A binder for this site on GlnQ, the ATP-binding protein of a glutamine transporter from Bacillota, has a mixed chemical problem to solve. The surface is largely loop, with aromatic and aliphatic side chains lying among charged residues and exposed backbone. Covering the greasy parts risks burying polar groups without a partner.

Target sequence: MNIEVLNIIKQYGNRVVLNIDKFNFKQAGIYIILGLNGSGKSTFLECIAGVNRVNSGSIKYDDEGFEDAKDKISMLLQKPYIFNTSVKENIIKGLLFKEKRWEELLQKYSFYIKDFDMEKLMDKNAKTLSGGEKAKTALLRVAMLETKITLLDEPTASMDLESTLVAEKLIKSMCLNGRIVIMITHDLYQAKRIADYVLYMDKGKIIEYGDKVQFFTNPSNEKLKMWLNADCIK

Starting binder, a 75-residue minibinder: SVEEKLQKALDNYLSELEELRKQFDSIRELYFDTGEIDEQEFEERMNRTSFYLNEVNQFLANTQRGIIEDWLESQ

Folding the sequences together gives this model.
Amino acid sequence: MNIEVLNIIKQYGNRVVLNIDKFNFKQAGIYIILGLNGSGKSTFLECIAGVNRVNSGSIKYDDEGFEDAKDKISMLLQKPYIFNTSVKENIIKGLLFKEKRWEELLQKYSFYIKDFDMEKLMDKNAKTLSGGEKAKTALLRVAMLETKITLLDEPTASMDLESTLVAEKLIKSMCLNGRIVIMITHDLYQAKRIADYVLYMDKGKIIEYGDKVQFFTNPSNEKLKMWLNADCIK
Amino acid sequence: SVEEKLQKALDNYLSELEELRKQFDSIRELYFDTGEIDEQEFEERMNRTSFYLNEVNQFLANTQRGIIEDWLESQ
């Protein structure tokens, strides 16, 4: 799957929030988007997801527009919607039942459900869950859609460290077989653990990008170098 | 019964719609009445709430489909 971003502008009145000349998500894997609040990260992800619309330019998905590609794309917003029904129903009823049965998918993902300590919660009403438990439910739901493109806005922010590590294993599984995961996080250590590629955004632009090794060991942008040195000293 | 299951699904759907309606009303109030959010925040929250509405609609459709399929298999 190839996502091509060309000359996109997103603005509100006179305020430009995105201004990206060109970028391609060509390789399968996990792309981590880093940057400060207000850098345009969530707006960019939401434009790729079709939740928001650019004012000009284009986003193509294997040379198709969004309407032709939308069944290949899934999105986990920062505050996911939780349905007023059981945890199990939340995980399975958001699925497209094309070629797959929900029983087979539950079995396939049973290890993650167990390691999240969610087995005993499956019959409980999901509205009663803690924020971290809701995040696990929503992440499992998105993972089980098994779309070619998965977009995750801070999917582990509400989780403790142990649960975050389980979620990272699940997220890594979501890019197998030529699939793409694009994920926003503020956690540099998480990015180091799971990224294949990293993008650094500032003021609506992609300032630097590369594979994980190049990005963290040999960045070229001075502002990025200073930011990485300050956080990585720990 | 199948009718009871379909009615429960519909009642849950209507409750979810009412929650989303309140979210739309709150967002409009914050922008038009109080001015607490700017144009960008208004549009982003409206778009995200619209995305949730689409998810609720799809969830109901899948639930109704599942109930009807289970009933047909039991005949």

All structures and effects described here come from a model's prediction of the interface, not from measurement. The binder starts with helix 1 against the target's Y81 and N84, and helix 2 running from target Y12 past L77 and F83 to F97. Mutations are always in the binder, and each step is compared with the working design, the best so far.

## Step 1: K22E

K22E ranks lower than the starting design and is dropped. Neither side chain at this helix 1 position makes a steady contact with the target, so the contacts do not explain the result.

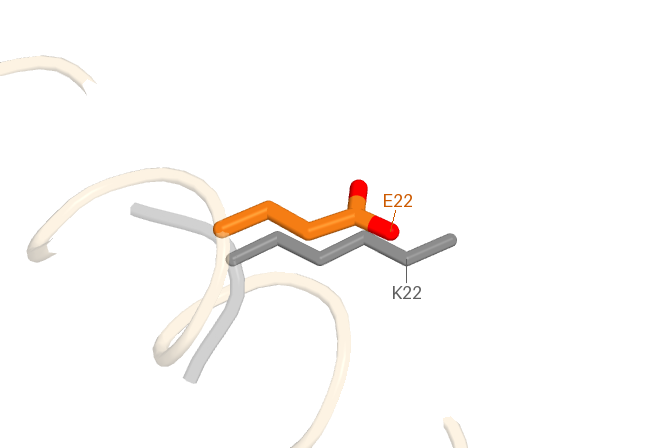
K22E, with no target residue near enough to draw; close-ups show the old side chain in gray, the new in orange and target residues in blue. The close-ups each come from a single predicted structure, whose polar contacts are dashed; the description keeps to bonds found in a majority of the models.

## Step 2: E39P+V56M

E39P+V56M is strongly disfavored by the calculation and is discarded. Binder E39 lies against target Y12, and V56 against target Y81 and F83, but the variant cannot be placed with confidence. Proline might disturb the start of helix 2, or methionine might crowd the two rings.

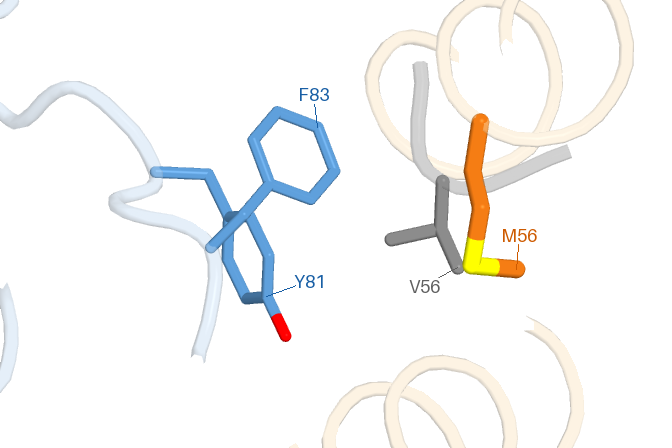
V56M beside target Y81 and F83.

## Step 3: Y52H+F59Y

With Y52H+F59Y, predicted affinity increases, and this becomes the working design. Histidine keeps the tyrosine's hydrogen bond to the target's K79 backbone and its contact with Y81, and now meets P80. Binder Y59 still rests on target F83 and K93 and adds T85, while binder E44 gains a hydrogen bond to target Y12. The smaller ring at 52 may suit the loop better, but either mutation could be responsible.

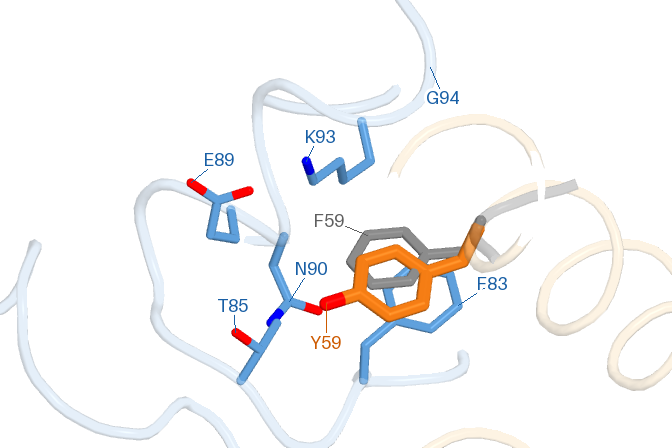
F59Y among target F83, T85, E89 and K93.

## Step 4: E39D+E55A

E39D+E55A ranks far lower and is not kept. Binder E39 only grazes target Y12 and G13, as E55 does target Y81, F83 and R141, yet the variant has no reliable placement. Such light contacts do little to explain so large a loss.

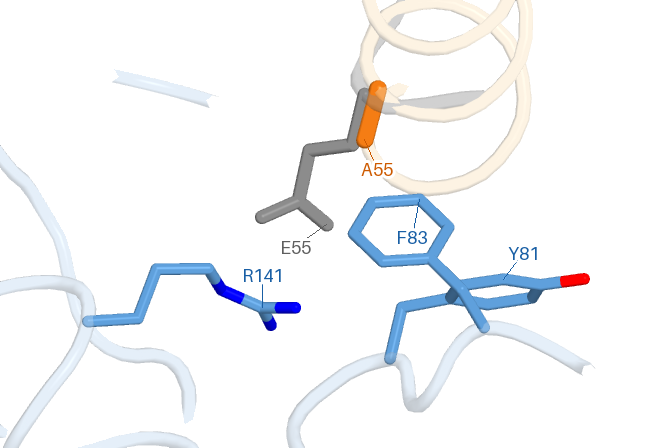
E55A laid onto the earlier design's pose, near target Y81, F83 and R141.

## Step 5: E16D

Predicted binding is stronger with E16D, which joins the working design. Aspartate keeps the hydrogen bonds to target Y81 and the N84 backbone, and forms a salt bridge with target K127. Its neighbors on helix 1 engage too: binder N12 and S15 hydrogen-bond to target N84, and E19 to target Y81. My reading is that a side chain one methylene shorter lets the helix settle against this loop.

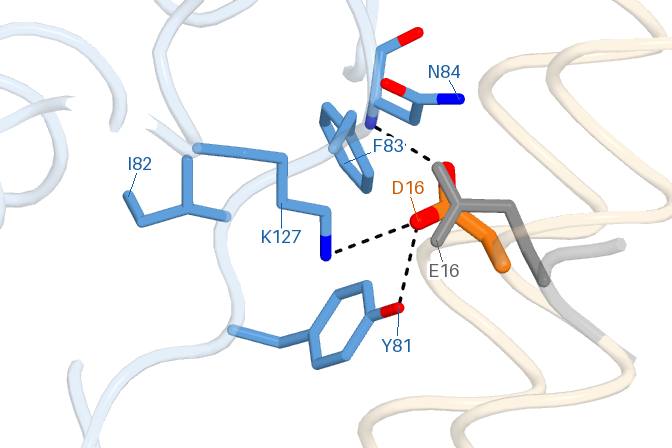
E16D with target Y81, F83, N84 and K127.

## Step 6: E44R+E69R

Predicted affinity decreases sharply with E44R+E69R, and both are left behind. Binder E44 sits close to the like charge of target E46, and arginine turns that into a salt bridge. But it gives up hydrogen bonds to target Y12 and T43, and binder R48 stops packing against target E46. Position 69 is peripheral before and after. The lost hydrogen bonds may matter more than the new charge pair, though the two mutations are not separated.

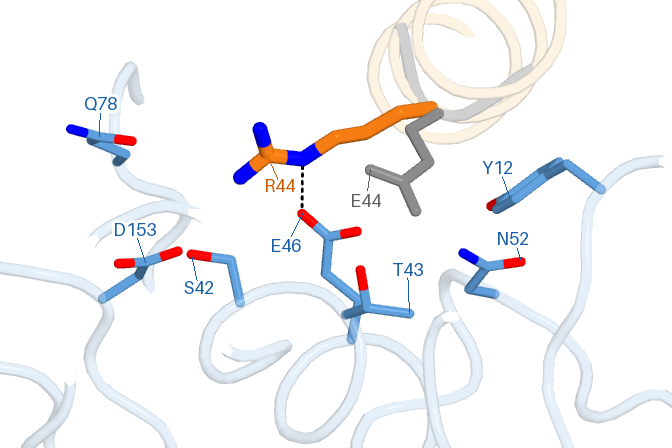
E44R near target Y12, T43 and E46.

## Step 7: R48K+Y59W

The calculation disfavors R48K+Y59W, so the working design stands. Lysine retains the salt bridge to target E46 and the contact with L77, but no longer lies against E46 as arginine does. Tryptophan meets the same target residues as tyrosine: F83, T85 and K93. The larger ring finds no new partner, and the cost could come from either position.

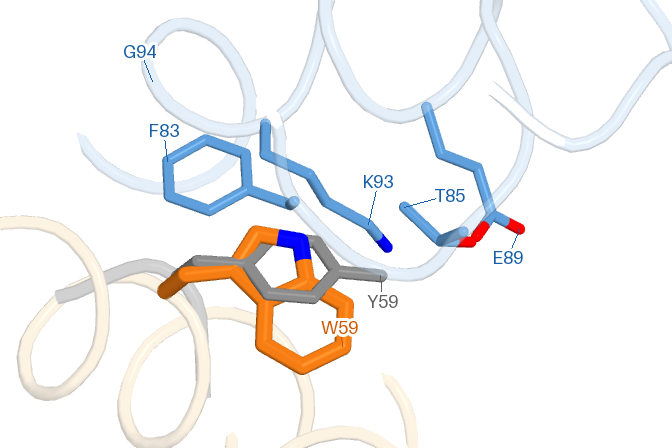
Y59W against target F83, T85 and K93.

## Step 8: N47K

N47K gives weaker predicted binding and is set aside. The asparagine packs against target V51 and hydrogen-bonds to target N52, whereas lysine only leans on N52. A short amide seems better matched to this loop than a long, flexible cation.

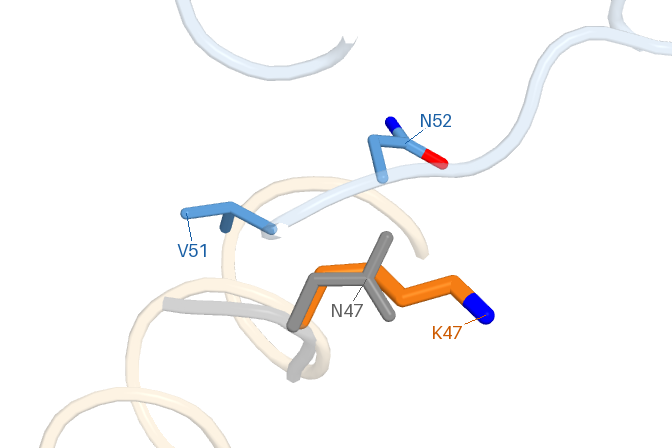
N47K beside target V51 and N52.

## Step 9: S50A+H52Q+Y59F

S50A+H52Q+Y59F ranks about level with the working design and is not adopted. Position 50 has no steady partner. Glutamine preserves the hydrogen bond to the target's K79 backbone but loses P80, while phenylalanine adds contacts with target E89 and G94. The changes may each be neutral, or they may cancel.

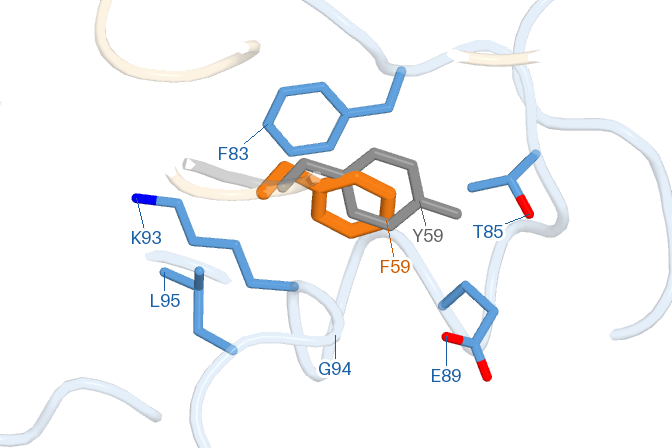
Y59F among target F83, T85, E89, K93 and G94.

## Step 10: Y59F+L60Y+T63M

Y59F+L60Y+T63M is favored by the calculation, and all three are carried forward. Binder L60 and T63 have no steady contacts. Their replacements do: Y60 hydrogen-bonds to the target's N84 backbone and packs against T85, and M63 lies on target K93, whose long aliphatic stem suits methionine. Binder F59 again picks up target E89. The broader interface plausibly accounts for the gain, although no one mutation can claim it.

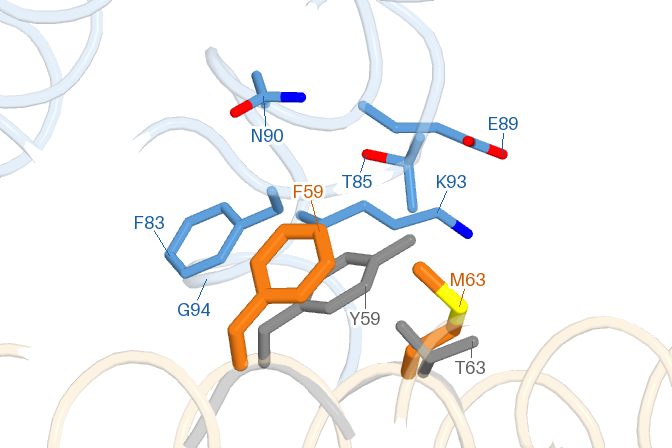
Y59F and T63M near target F83, T85, E89 and K93.

## Step 11: E39S

E39S leaves predicted affinity essentially unchanged, and the glutamate stays. Both side chains merely brush target Y12, so the charge here appears dispensable. That casts some suspicion on E55A in step 4, though aspartate at 39 need not behave like serine.

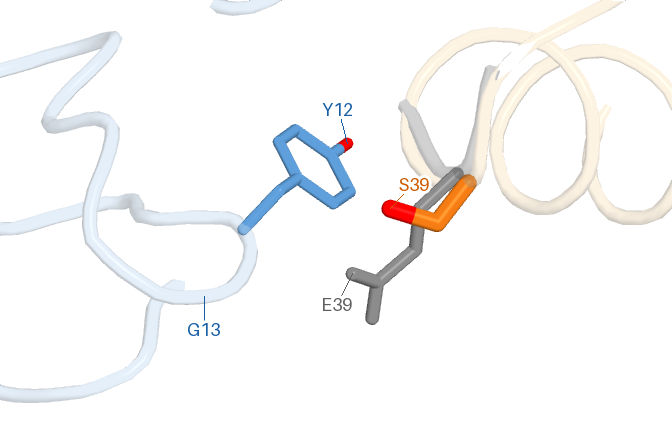
E39S near target Y12 and G13.

## Step 12: D16E

The reversion D16E ranks lower, and aspartate is retained. Glutamate still reaches target Y81, N84 and K127, so the salt bridge is unlikely to be what distinguishes the two acids. What disappears is the backbone hydrogen bond from position 16 to target Y81, along with the hydrogen bonds from binder S15 and E19 and the packing of binder N12. As in step 5, length appears to set how well helix 1 seats.

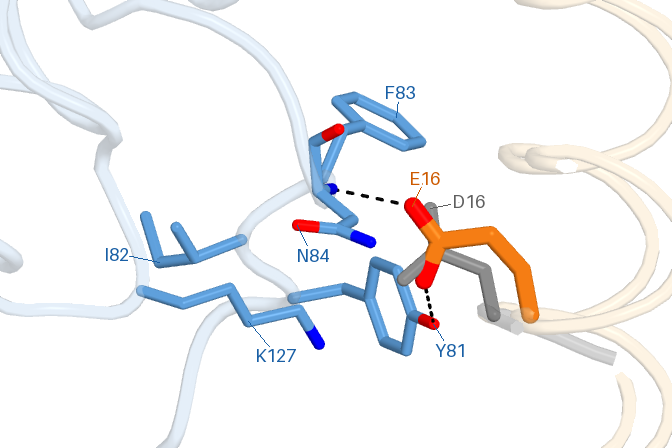
D16E with target Y81, F83, N84 and K127.

## Step 13: Q40N+H52W+G66L

With Q40N+H52W+G66L, predicted binding is much weaker, and the set is discarded. Tryptophan adds target F83 and leucine covers target L96 and F97. However, position 52 loses its hydrogen bond to the target's K79 backbone, and the shorter N40 loses the one to target R15. Binder E44 also lets go of target Y12, and N47 of target V51. Extra hydrophobic contact apparently cannot make up for these losses.

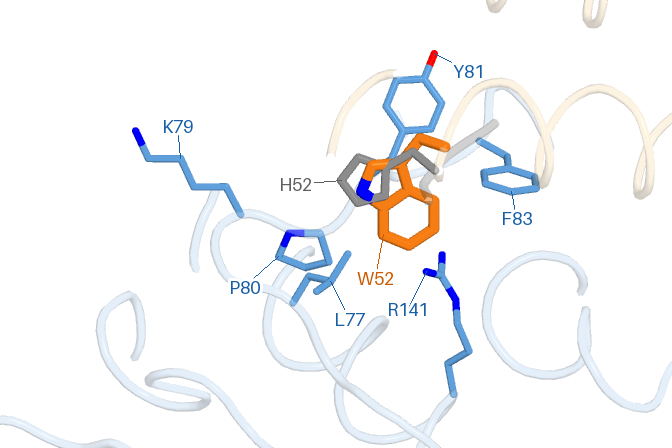
H52W among target L77, K79, P80, Y81 and F83.

## Step 14: N12Q+Q40I+F59Y

N12Q+Q40I+F59Y is heavily disfavored and goes no further. Binder Q12 loses the asparagine's hydrogen bond to the target's N84 backbone. Isoleucine touches target Y12 and R15 but cannot hydrogen-bond to the arginine, and Y59 loses target T85 and E89. Tyrosine at 59 served in earlier working designs, so I suspect the polar losses or the changed surroundings more than the ring itself.

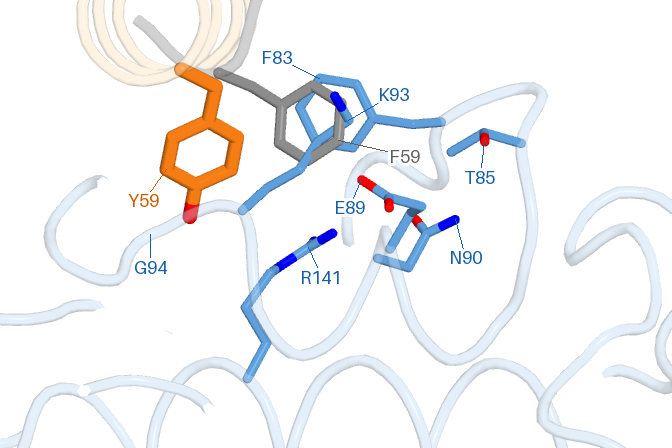
F59Y near target F83, T85, E89 and K93.

## Step 15: D16E+E44Q+D70G

Predicted affinity decreases for D16E+E44Q+D70G, which is also dropped. Glutamate at 16 again loosens the neighboring helix 1 contacts. Binder Q44 removes the like-charge pairing with target E46 and keeps T43, but loses target Y12, to which binder E43 now hydrogen-bonds. Position 70 has no steady contact. Since D16E is costly alone, this says little about the other two.

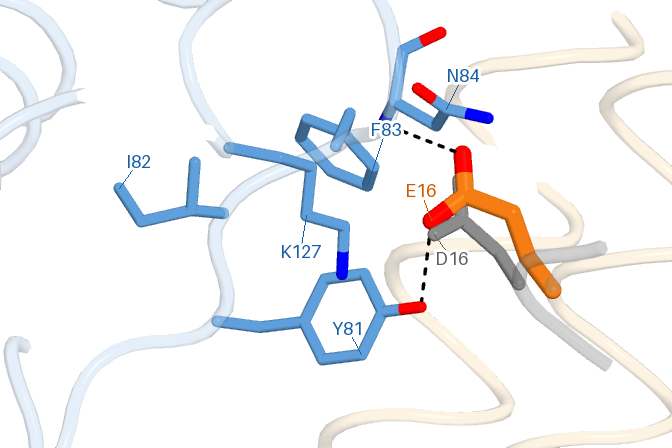
D16E beside target Y81, F83, N84 and K127.

## Step 16: E44F+N47S+F59I

E44F+N47S+F59I ranks much lower, leaving the working design as it is. Binder F44 cannot make the hydrogen bonds to target Y12 and T43, and S47 only skims target V51 and N52. Isoleucine keeps target F83 but loses T85, E89 and K93. Contacts thin out at three places along helix 2, and all may contribute.

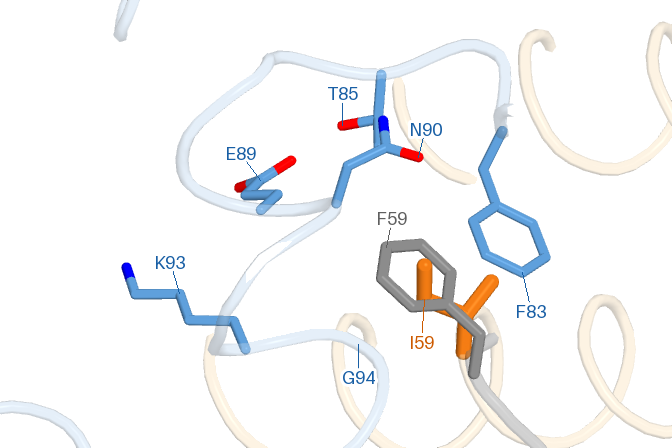
F59I near target F83, T85, E89 and K93.

## Step 17: E69D+E73Q

The calculation is about indifferent to E69D+E73Q, and neither is kept. Position 69 gives up a glancing contact with target F97, and 73 has no steady partner either way. This end of helix 2 seems to lie beyond the useful interface.

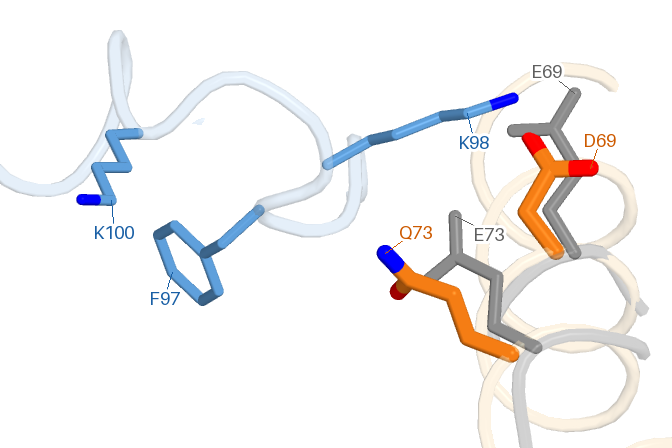
E69D and E73Q near target F97, K98 and K100.

## Step 18: L20I

Predicted binding is much the same with L20I, so leucine remains. Either isomer packs against target Y81. Binder E19 loses its hydrogen bond to that tyrosine without evident cost, suggesting that this bond is a minor part of the helix 1 network.

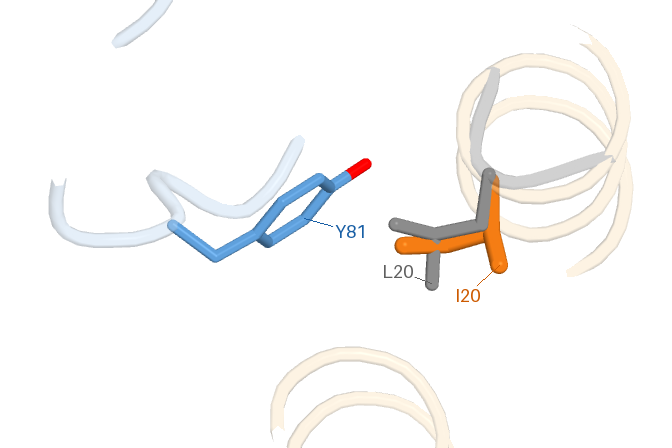
L20I against target Y81.

## What the target wants

The best design is the one from step 10. It carries E16D+Y52H+L60Y+T63M, with phenylalanine restored at 59, and it ranks far higher than the start, with a confidently predicted interface.

Final sequence: SVEEKLQKALDNYLSDLEELRKQFDSIRELYFDTGEIDEQEFEERMNRTSFHLNEVNQFYANMQRGIIEDWLESQ

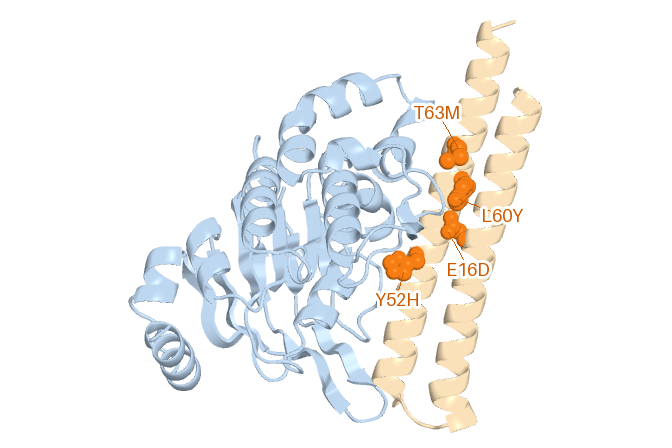
The final complex, with the target in pale blue, the binder in pale orange and side chains that differ from the start as orange spheres.

The predictions favor a binder that grips the target's K79 to T85 loop with both helices. On helix 1, the clearest preference is aspartate over glutamate at 16, supported by binder N12 and S15, with an aliphatic residue at 20 covering target Y81. On helix 2, the favored designs have a side chain at 52, such as histidine, that can hydrogen-bond to the target's K79 backbone. They have valine at 56 and phenylalanine or tyrosine at 59 over target F83. Binder Y60 and M63, favored as part of a set, extend the contact across target N84, T85 and K93.

Earlier along helix 2, the predictions favor keeping the polar partners: binder Q40 for target R15, E44 for target Y12 and T43, N47 for target N52, and R48 for target E46. Only N47 is tested alone among these. The changes to avoid are lysine at 47, a longer acid at 16 and, less certainly, tryptophan at 52 or 59 and any trade of an existing hydrogen bond for bulk or a new charge pair. Even a residue outside the interface deserves care, as K22E shows.